Q: What is the target, and where is the site?

A: It is a phasin protein from Ferrimonas, possibly just one domain. The site is mostly helical, mixing hydrophobic, polar and charged side chains. Structures and outcomes here all come from computation, not from an assay.

Q: The target sequence is: MLNDMKQQFEDGLQRTIDNQVKLSEMNIKFATEAASRNSDYLTDIVKSSTEASKSLAECKTPMQLLDKQTELATELRTKAEAYVKANVDALTSFTQSLSDLSTAAWQVPAAPAAPRRKTKGAE

The starting 64-residue minibinder is: DIAEIFQIFQDSLLSSGLNSSKALEIYLKALKEVREEEEDDDDDDPESVFIKLFQLFIKFAKSN

Structure prediction before any mutation:
């Protein structure tokens, strides 16, 4: 019956659209979280640098300057290492999510099967 | 004004993307070398030493 064939086509198309929406949502979430992490990191290092700049006006000797700069650079290095780790962890999680989406796509029945309603609810 | 010079230097580092762990390791190396140079000199002022530090940092960054 033509209506049954039309319904099967529409179900397959909807499933394809749902998968594309899920991938787009994963990309947007990853990019948004990366941007937020970058913004927080830059804000934190600017704050630390600004506080160090204020203390430089109190330096009377070159050794005091070098001590203050060493303290700042050490602190900033620790923050940079934590930022790199957070980025690697986020990339690892994103890669796992892509693998999971690919695996789920292989387990979806042939095109006449019902659309996956869970992807619409996952938003 | 040393605080102003420091702020310009920090802004340049942030805008150039040299705020990574590697860039900070290079900066710490430059700090150590400048400290060794300054141990024998009572006449240097902090602004002169900061300029030397920046110049040495750039030299090391180009080598890496």

Tell me if binding is compromised by giving the binder phenylalanine in place of Leu31, tyrosine in place of Glu38 and alanine in place of Asp44. Leu31 packs against target Leu66, Gln69 and Thr70; the others only graze the target.

A: Yes, predicted binding is compromised, and no reliable pose emerges. The ring may crowd a spot that fits leucine.

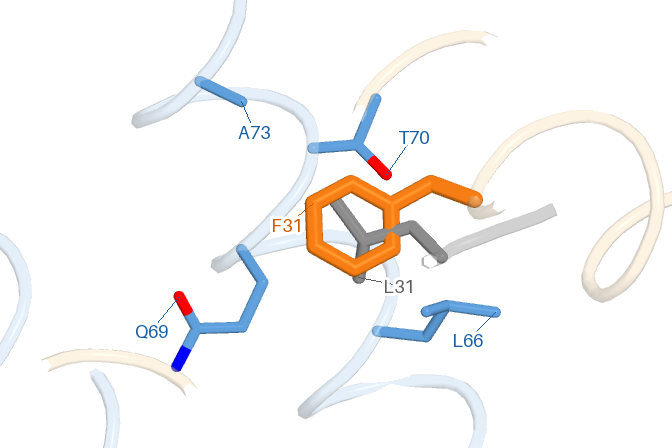
Phenylalanine in place of Leu31 near target Leu66, Gln69 and Thr70, with the old side chain gray, the new orange and the target blue. Dashes in these pictures mark polar contacts in a single prediction; the description keeps to bonds found in a majority of the models.

Q: Could you estimate the effect of lysine in place of Arg35 and tyrosine in place of Glu38? Arg35 touches target Met63 and Leu66 and forms a salt bridge with Asp67.

A: They preserve binding, by this estimate. Lysine loses a hydrogen bond to target Leu66's backbone but keeps the packing and salt bridge, which may suffice. Tyrosine only brushes target Met63.

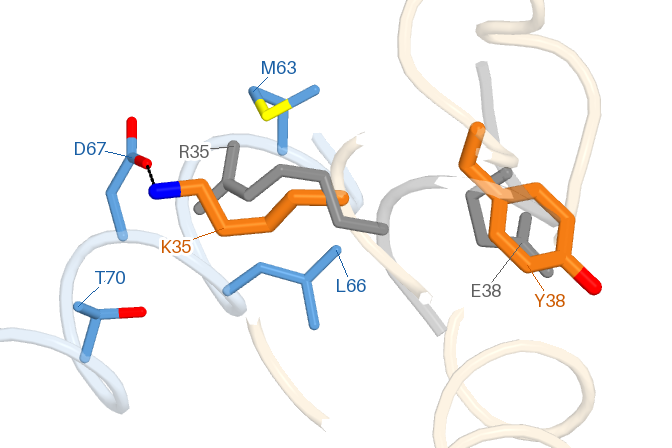
Lysine in place of Arg35 and tyrosine in place of Glu38, near target Met63 and Asp67.

Q: Phe6 rests on target Ser53, Leu56, Gln69 and Leu72, Leu24 on Leu76 and Arg77, and Tyr27 hydrogen-bonds to Gln69. Do serine in place of Phe6, proline in place of Leu24 and arginine in place of Tyr27 weaken binding?

A: Yes, severely, in the prediction. The binder finds no clear position, plausibly because two interface rings disappear and proline disrupts a helix.

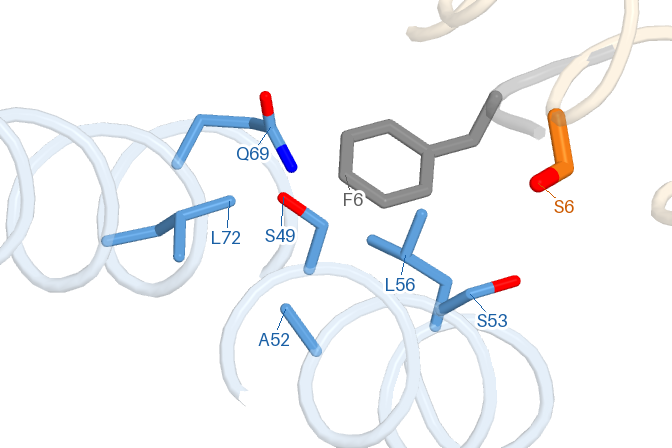
Serine in place of Phe6, overlaid on the earlier pose, near target Leu56 and Leu72.

Q: Does binding survive aspartate in place of Gln7, which skims target Ser53, with lysine in place of Arg35, the partner of target Asp67?

A: Yes, it is predicted to stay intact. Aspartate hydrogen-bonds to target Ser53, perhaps offsetting binder Gln10's lost bond to target Ser49. Lysine again keeps the salt bridge.

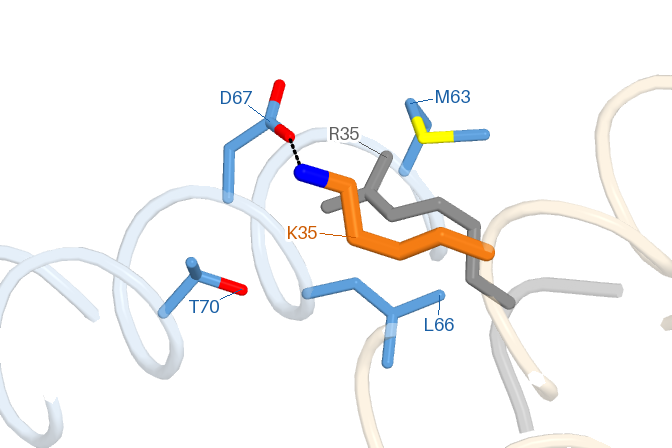
Lysine in place of Arg35, near target Leu66 and Asp67.

Q: Leu28 lies against target Thr70, Ala73 and Arg77. True or false: relative to the running best, still the starting design, glutamate in place of Leu28 with lysine in place of Arg35 would favor binding.

A: False; predicted binding falls sharply, leaving no dependable pose. Lysine is tolerated in other designs, so the likely cause is glutamate burying a charge where leucine packed.

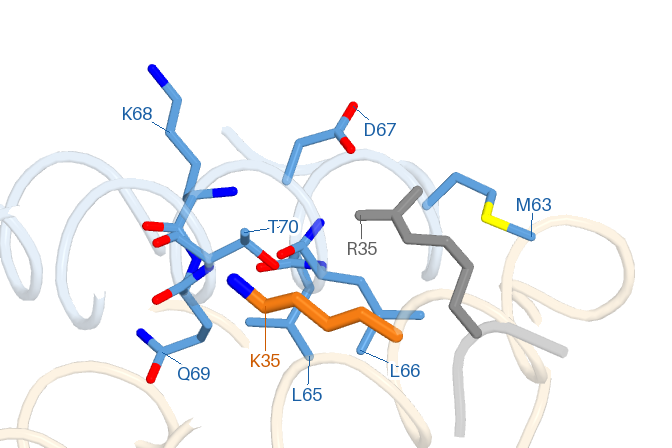
Lysine in place of Arg35, overlaid on the earlier pose, near target Leu66 and Asp67.

Q: Tell me if glutamine in place of Arg35, arginine in place of Glu38 and tyrosine in place of Phe50 compromise binding. The old residues meet target Asp67, Met63 (faintly) and Leu65, respectively.

A: Yes, modelled binding suffers badly, and the placement is uncertain. Glutamine cannot form the salt bridge, and tyrosine brings a hydroxyl to a hydrophobic contact; either could matter.

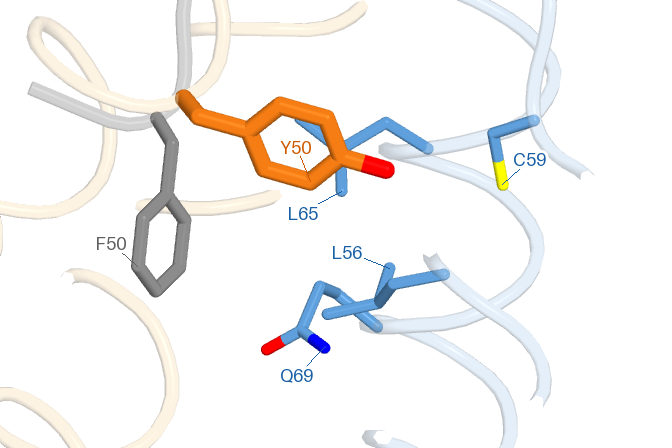
Tyrosine in place of Phe50, overlaid on the earlier pose, near target Leu56 and Leu65.

Q: What is your estimate for proline in place of Phe6, glutamine in place of Leu24 and isoleucine in place of Leu28? The originals cover target Leu56, Leu76 and Ala73, respectively.

A: Much weaker binding, by this estimate, with no convincing pose. Losing the ring and straining the first helix probably contribute, though no edit is isolated.

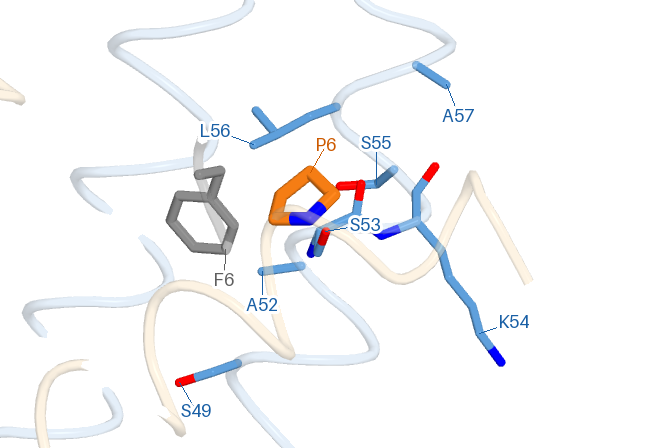
Proline in place of Phe6, overlaid on the earlier pose, near target Ser53 and Leu56.

Q: Ser21 grazes target Ala80 and Glu81, Pro46 touches target Thr61, and Gln55 has no lasting contact. Do valine in place of Ser21, leucine in place of Pro46 and asparagine in place of Gln55 weaken binding?

A: No, they strengthen predicted binding, making this the running best. Valine packs on target Ala80 and Glu81, and leucine reaches Pro62 and Leu65, while asparagine stays clear. Added hydrophobic contact at both ends of the site probably helps.

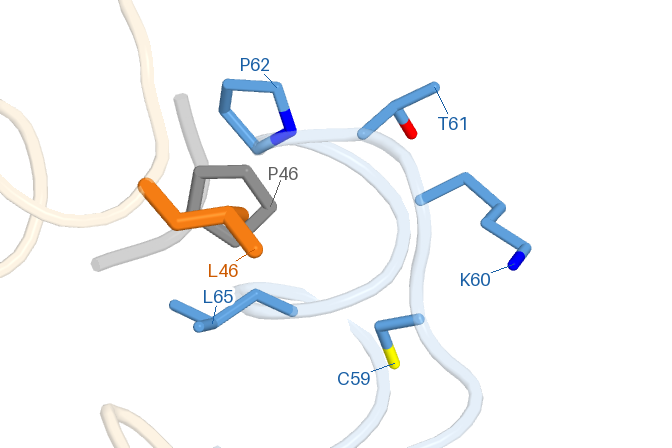
Leucine in place of Pro46, near target Thr61, Pro62 and Leu65.

Q: Leu24 now touches target Ala73, Leu76 and Arg77, while Phe50 has no steady partner. Does binding survive alanine in place of Leu24 and methionine in place of Phe50?

A: Yes, and it is predicted to improve, so both carry forward. The binder shifts, alanine touches target Arg77, and methionine reaches target Leu65. A smaller residue and a more flexible one may let the helices settle better.

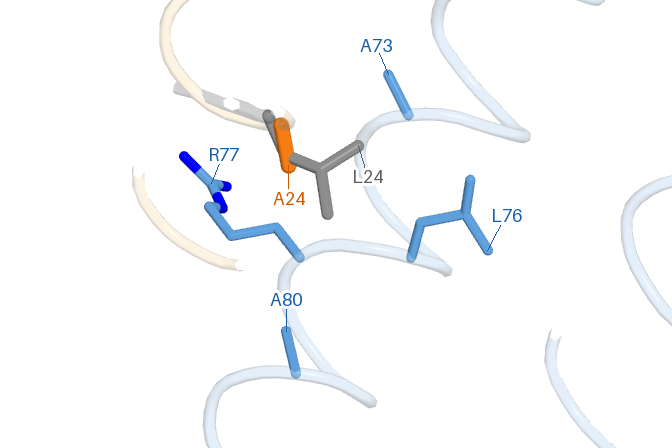
Alanine in place of Leu24, near target Leu76 and Arg77.

Q: Val21 contacts target Ala80 and Glu81, and Ala24 contacts target Arg77. True or false: lysine in place of Val21 and leucine in place of Ala24 would favor binding.

A: False; they are predicted to disfavor it. Lysine loses target Ala80 and forms no salt bridge with Glu81. Leucine regains target Leu76, but the binder moves, perhaps to accommodate its bulk.

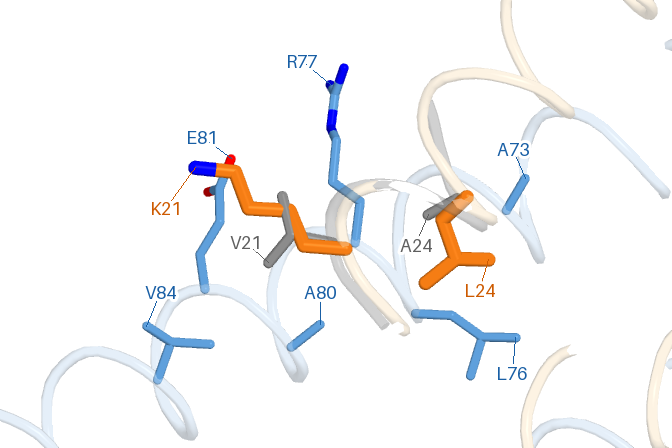
Lysine in place of Val21 and leucine in place of Ala24, near target Leu76, Ala80 and Glu81.

Q: Tell me if binding is compromised by asparagine in place of Ala24, beside target Arg77, and alanine in place of Val34, on target Leu66.

A: Yes, in the prediction. Both keep those partners and asparagine adds target Leu76, but binder Tyr27 stops packing on target Gln69. Asparagine's polarity may suit this spot poorly, or alanine may cover too little.

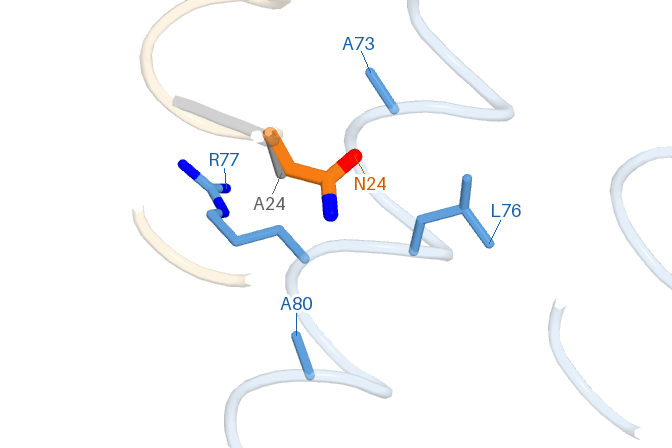
Asparagine in place of Ala24, near target Leu76 and Arg77.

Q: Could you estimate proline in place of Ala3, glycine in place of Leu28 and threonine in place of Val49? Ala3 has no steady contact, Leu28 covers target Ala73, and Val49 meets target Pro62, Leu65 and Leu66.

A: They weaken binding, by this estimate. Threonine keeps valine's contacts, but glycine loses leucine's. That gap is a plausible cause, as is loosening of the helices by glycine and proline.

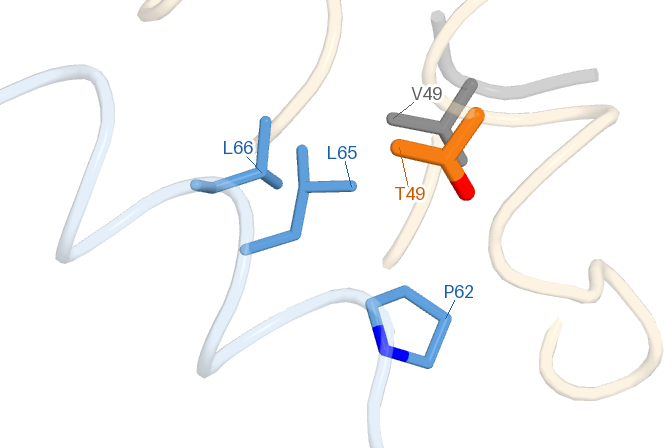
Threonine in place of Val49, near target Pro62, Leu65 and Leu66.

Q: Phe9 touches target Ala34, while Leu14 and Gly17 skim target Val88 and Val84, respectively. Do alanine in place of Phe9, lysine in place of Leu14 and valine in place of Gly17 weaken binding?

A: Yes, greatly, in the prediction, and no pose is trustworthy. Such light contacts hardly explain it; the binder's own fold may suffer.

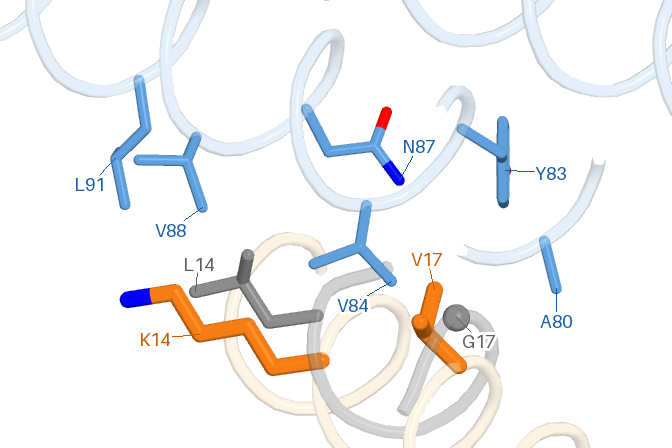
Valine in place of Gly17 and lysine in place of Leu14, overlaid on the earlier pose, near target Val84 and Val88.

Q: Gly17 and Leu18 brush target Val84, and Glu38 brushes target Pro62 and Leu66. Does binding survive valine in place of Gly17, threonine in place of Leu18 and valine in place of Glu38?

A: No, predicted binding weakens. Val38 packs on target Pro62 and Leu66, but both loop residues lose touch. The loop may need glycine's flexibility.

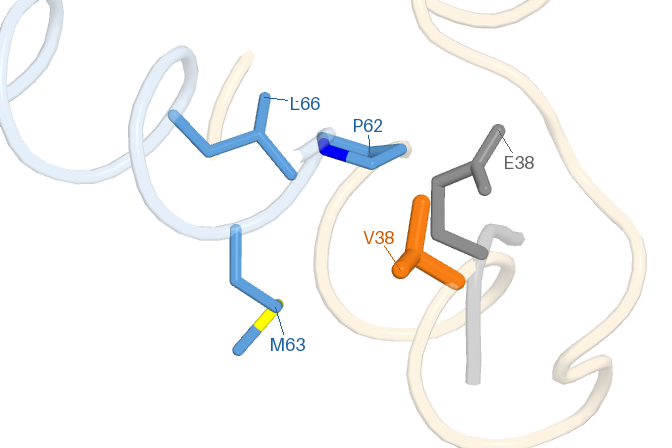
Valine in place of Glu38, near target Pro62 and Leu66.

Q: Leu13 rests on target Asn87, and Val34 on target Leu66. True or false: methionine in place of Leu13 and threonine in place of Val34 would favor binding.

A: False; predicted binding is far weaker. Both keep their partners, and methionine adds a backbone hydrogen bond to target Asn87. Binder Leu31 loses target Thr70, but the contacts don't explain so large a drop.

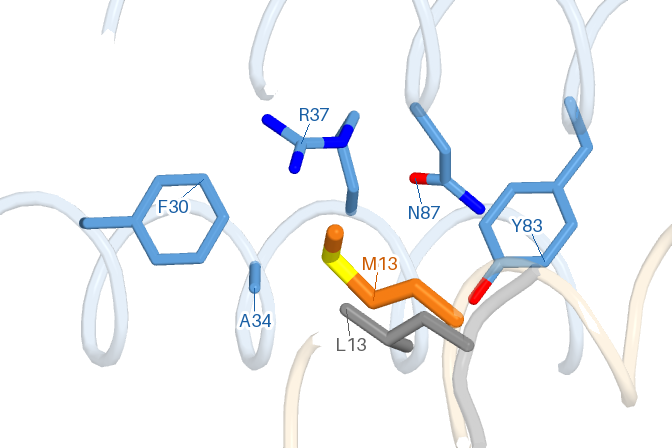
Methionine in place of Leu13, near target Tyr83 and Asn87.

Q: Tell me if binding is compromised by leucine in place of Gln10, now against target Leu91, and threonine in place of Val34, against target Leu66.

A: It isn't; predicted binding strengthens, and this becomes the running best. The binder shifts, leucine packs on target Ser49, and binder Phe6 gains target Ser53, Leu56 and Gln69. Threonine keeps its contact and also appears in the previous design, so leucine reseating the first helix is the likelier cause.

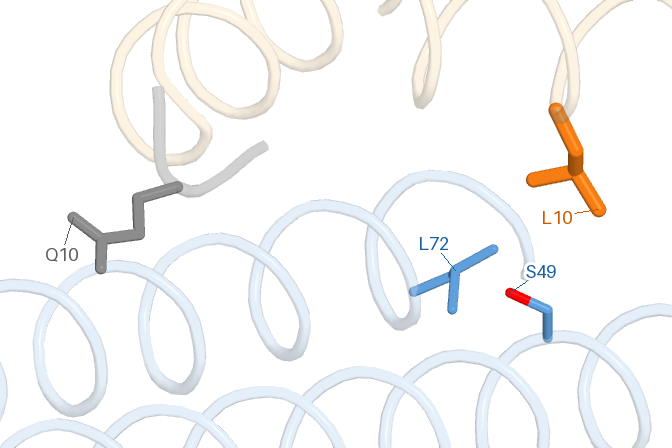
Leucine in place of Gln10, with the old binder laid onto the new pose, near target Ser49 and Leu72.

Q: What is your estimate for proline in place of Leu31 and valine in place of Leu46? Leu31 sits on target Leu66, Gln69 and Thr70; Leu46 spans target Lys60, Thr61, Pro62 and Leu65.

A: Binding weakens greatly, by this estimate, without a credible pose. Proline probably distorts the second helix, and valine has less reach.

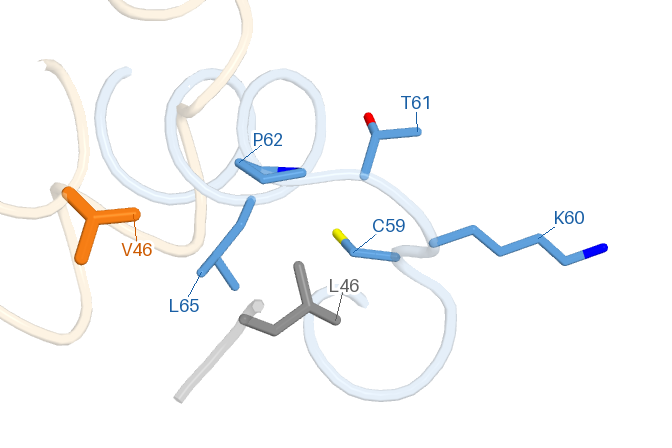
Valine in place of Leu46, overlaid on the earlier pose, near target Pro62 and Leu65.

Q: Do arginine in place of Lys32, glycine in place of Asp42 and threonine in place of Val49 weaken binding? Only Val49 has steady contacts, with target Pro62, Leu65 and Leu66.

A: Yes, predicted binding drops steeply and the pose becomes unreliable. A hydroxyl may suit that hydrophobic patch poorly, yet threonine kept its contacts there earlier, so the cause is unclear.

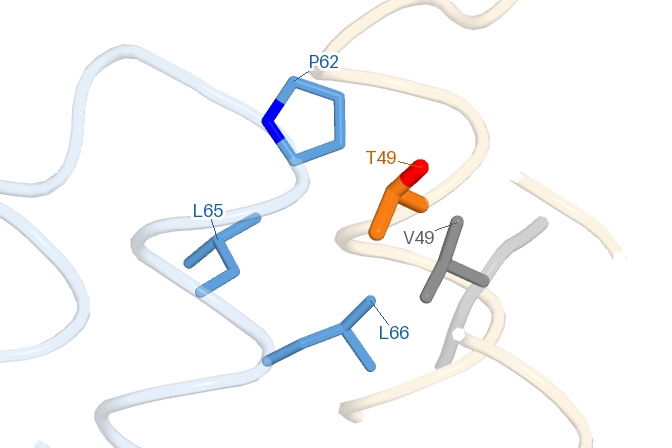
Threonine in place of Val49, near target Pro62, Leu65 and Leu66.

Q: Does binding survive tryptophan in place of Val21, phenylalanine in place of Arg35 and tryptophan in place of Val49? The old residues meet target Ala80, Asp67 and Leu65, respectively.

A: No, it is predicted to weaken drastically, with no settled pose. Large rings probably overfill both valine sites, and phenylalanine cannot pair with aspartate.

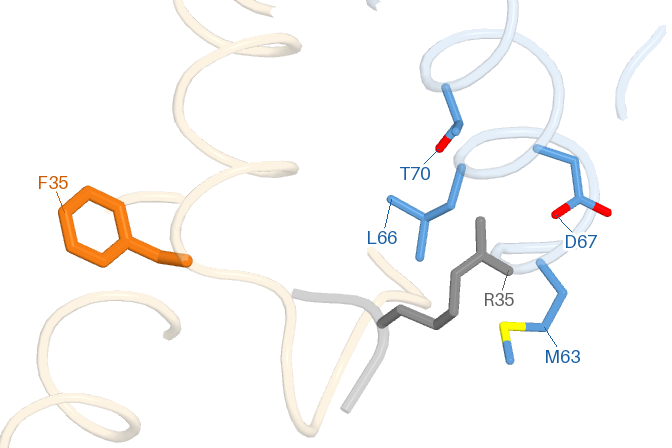
Phenylalanine in place of Arg35, overlaid on the earlier pose, near target Leu66 and Asp67.

Q: Which design is best overall?

A: The one carrying Leu10, Val21, Ala24, Thr34, Leu46, Met50 and Asn55. It is predicted to bind far better than the start, with a confidently modelled interface.

Its sequence is: DIAEIFQIFLDSLLSSGLNSVKAAEIYLKALKETREEEEDDDDDDLESVMIKLFNLFIKFAKSN

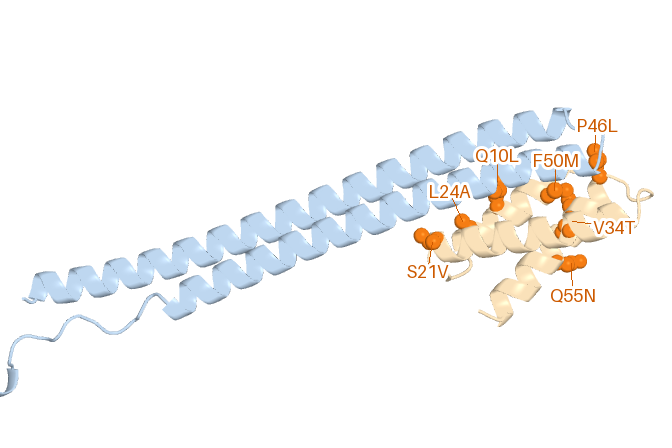
The final complex, with the target pale blue, the binder pale orange and side chains that differ from the start as orange spheres.

Q: What does this target want from a binder?

A: The predictions favor hydrophobic packing along the site, though grouped edits leave individual credit uncertain. Binder Leu46, Val49 and Met50 cover the patch around target Pro62 and Leu65. Binder Leu28 and Leu31 lie along the target helix from Leu66 to Arg77, with compact Val21 and small Ala24 farther along. Binder Phe6 sets a ring against target Leu56 and Leu72, while neighboring Leu10 meets target Ser49.

The favored polar contacts are binder Tyr27's hydrogen bond to target Gln69 and a positive charge at binder position 35 facing target Asp67. The predictions argue against prolines in the interface helices, charge or glycine at binder position 28, bulky rings at 21, 31 or 49, and changes around binder Leu13 and Gly17.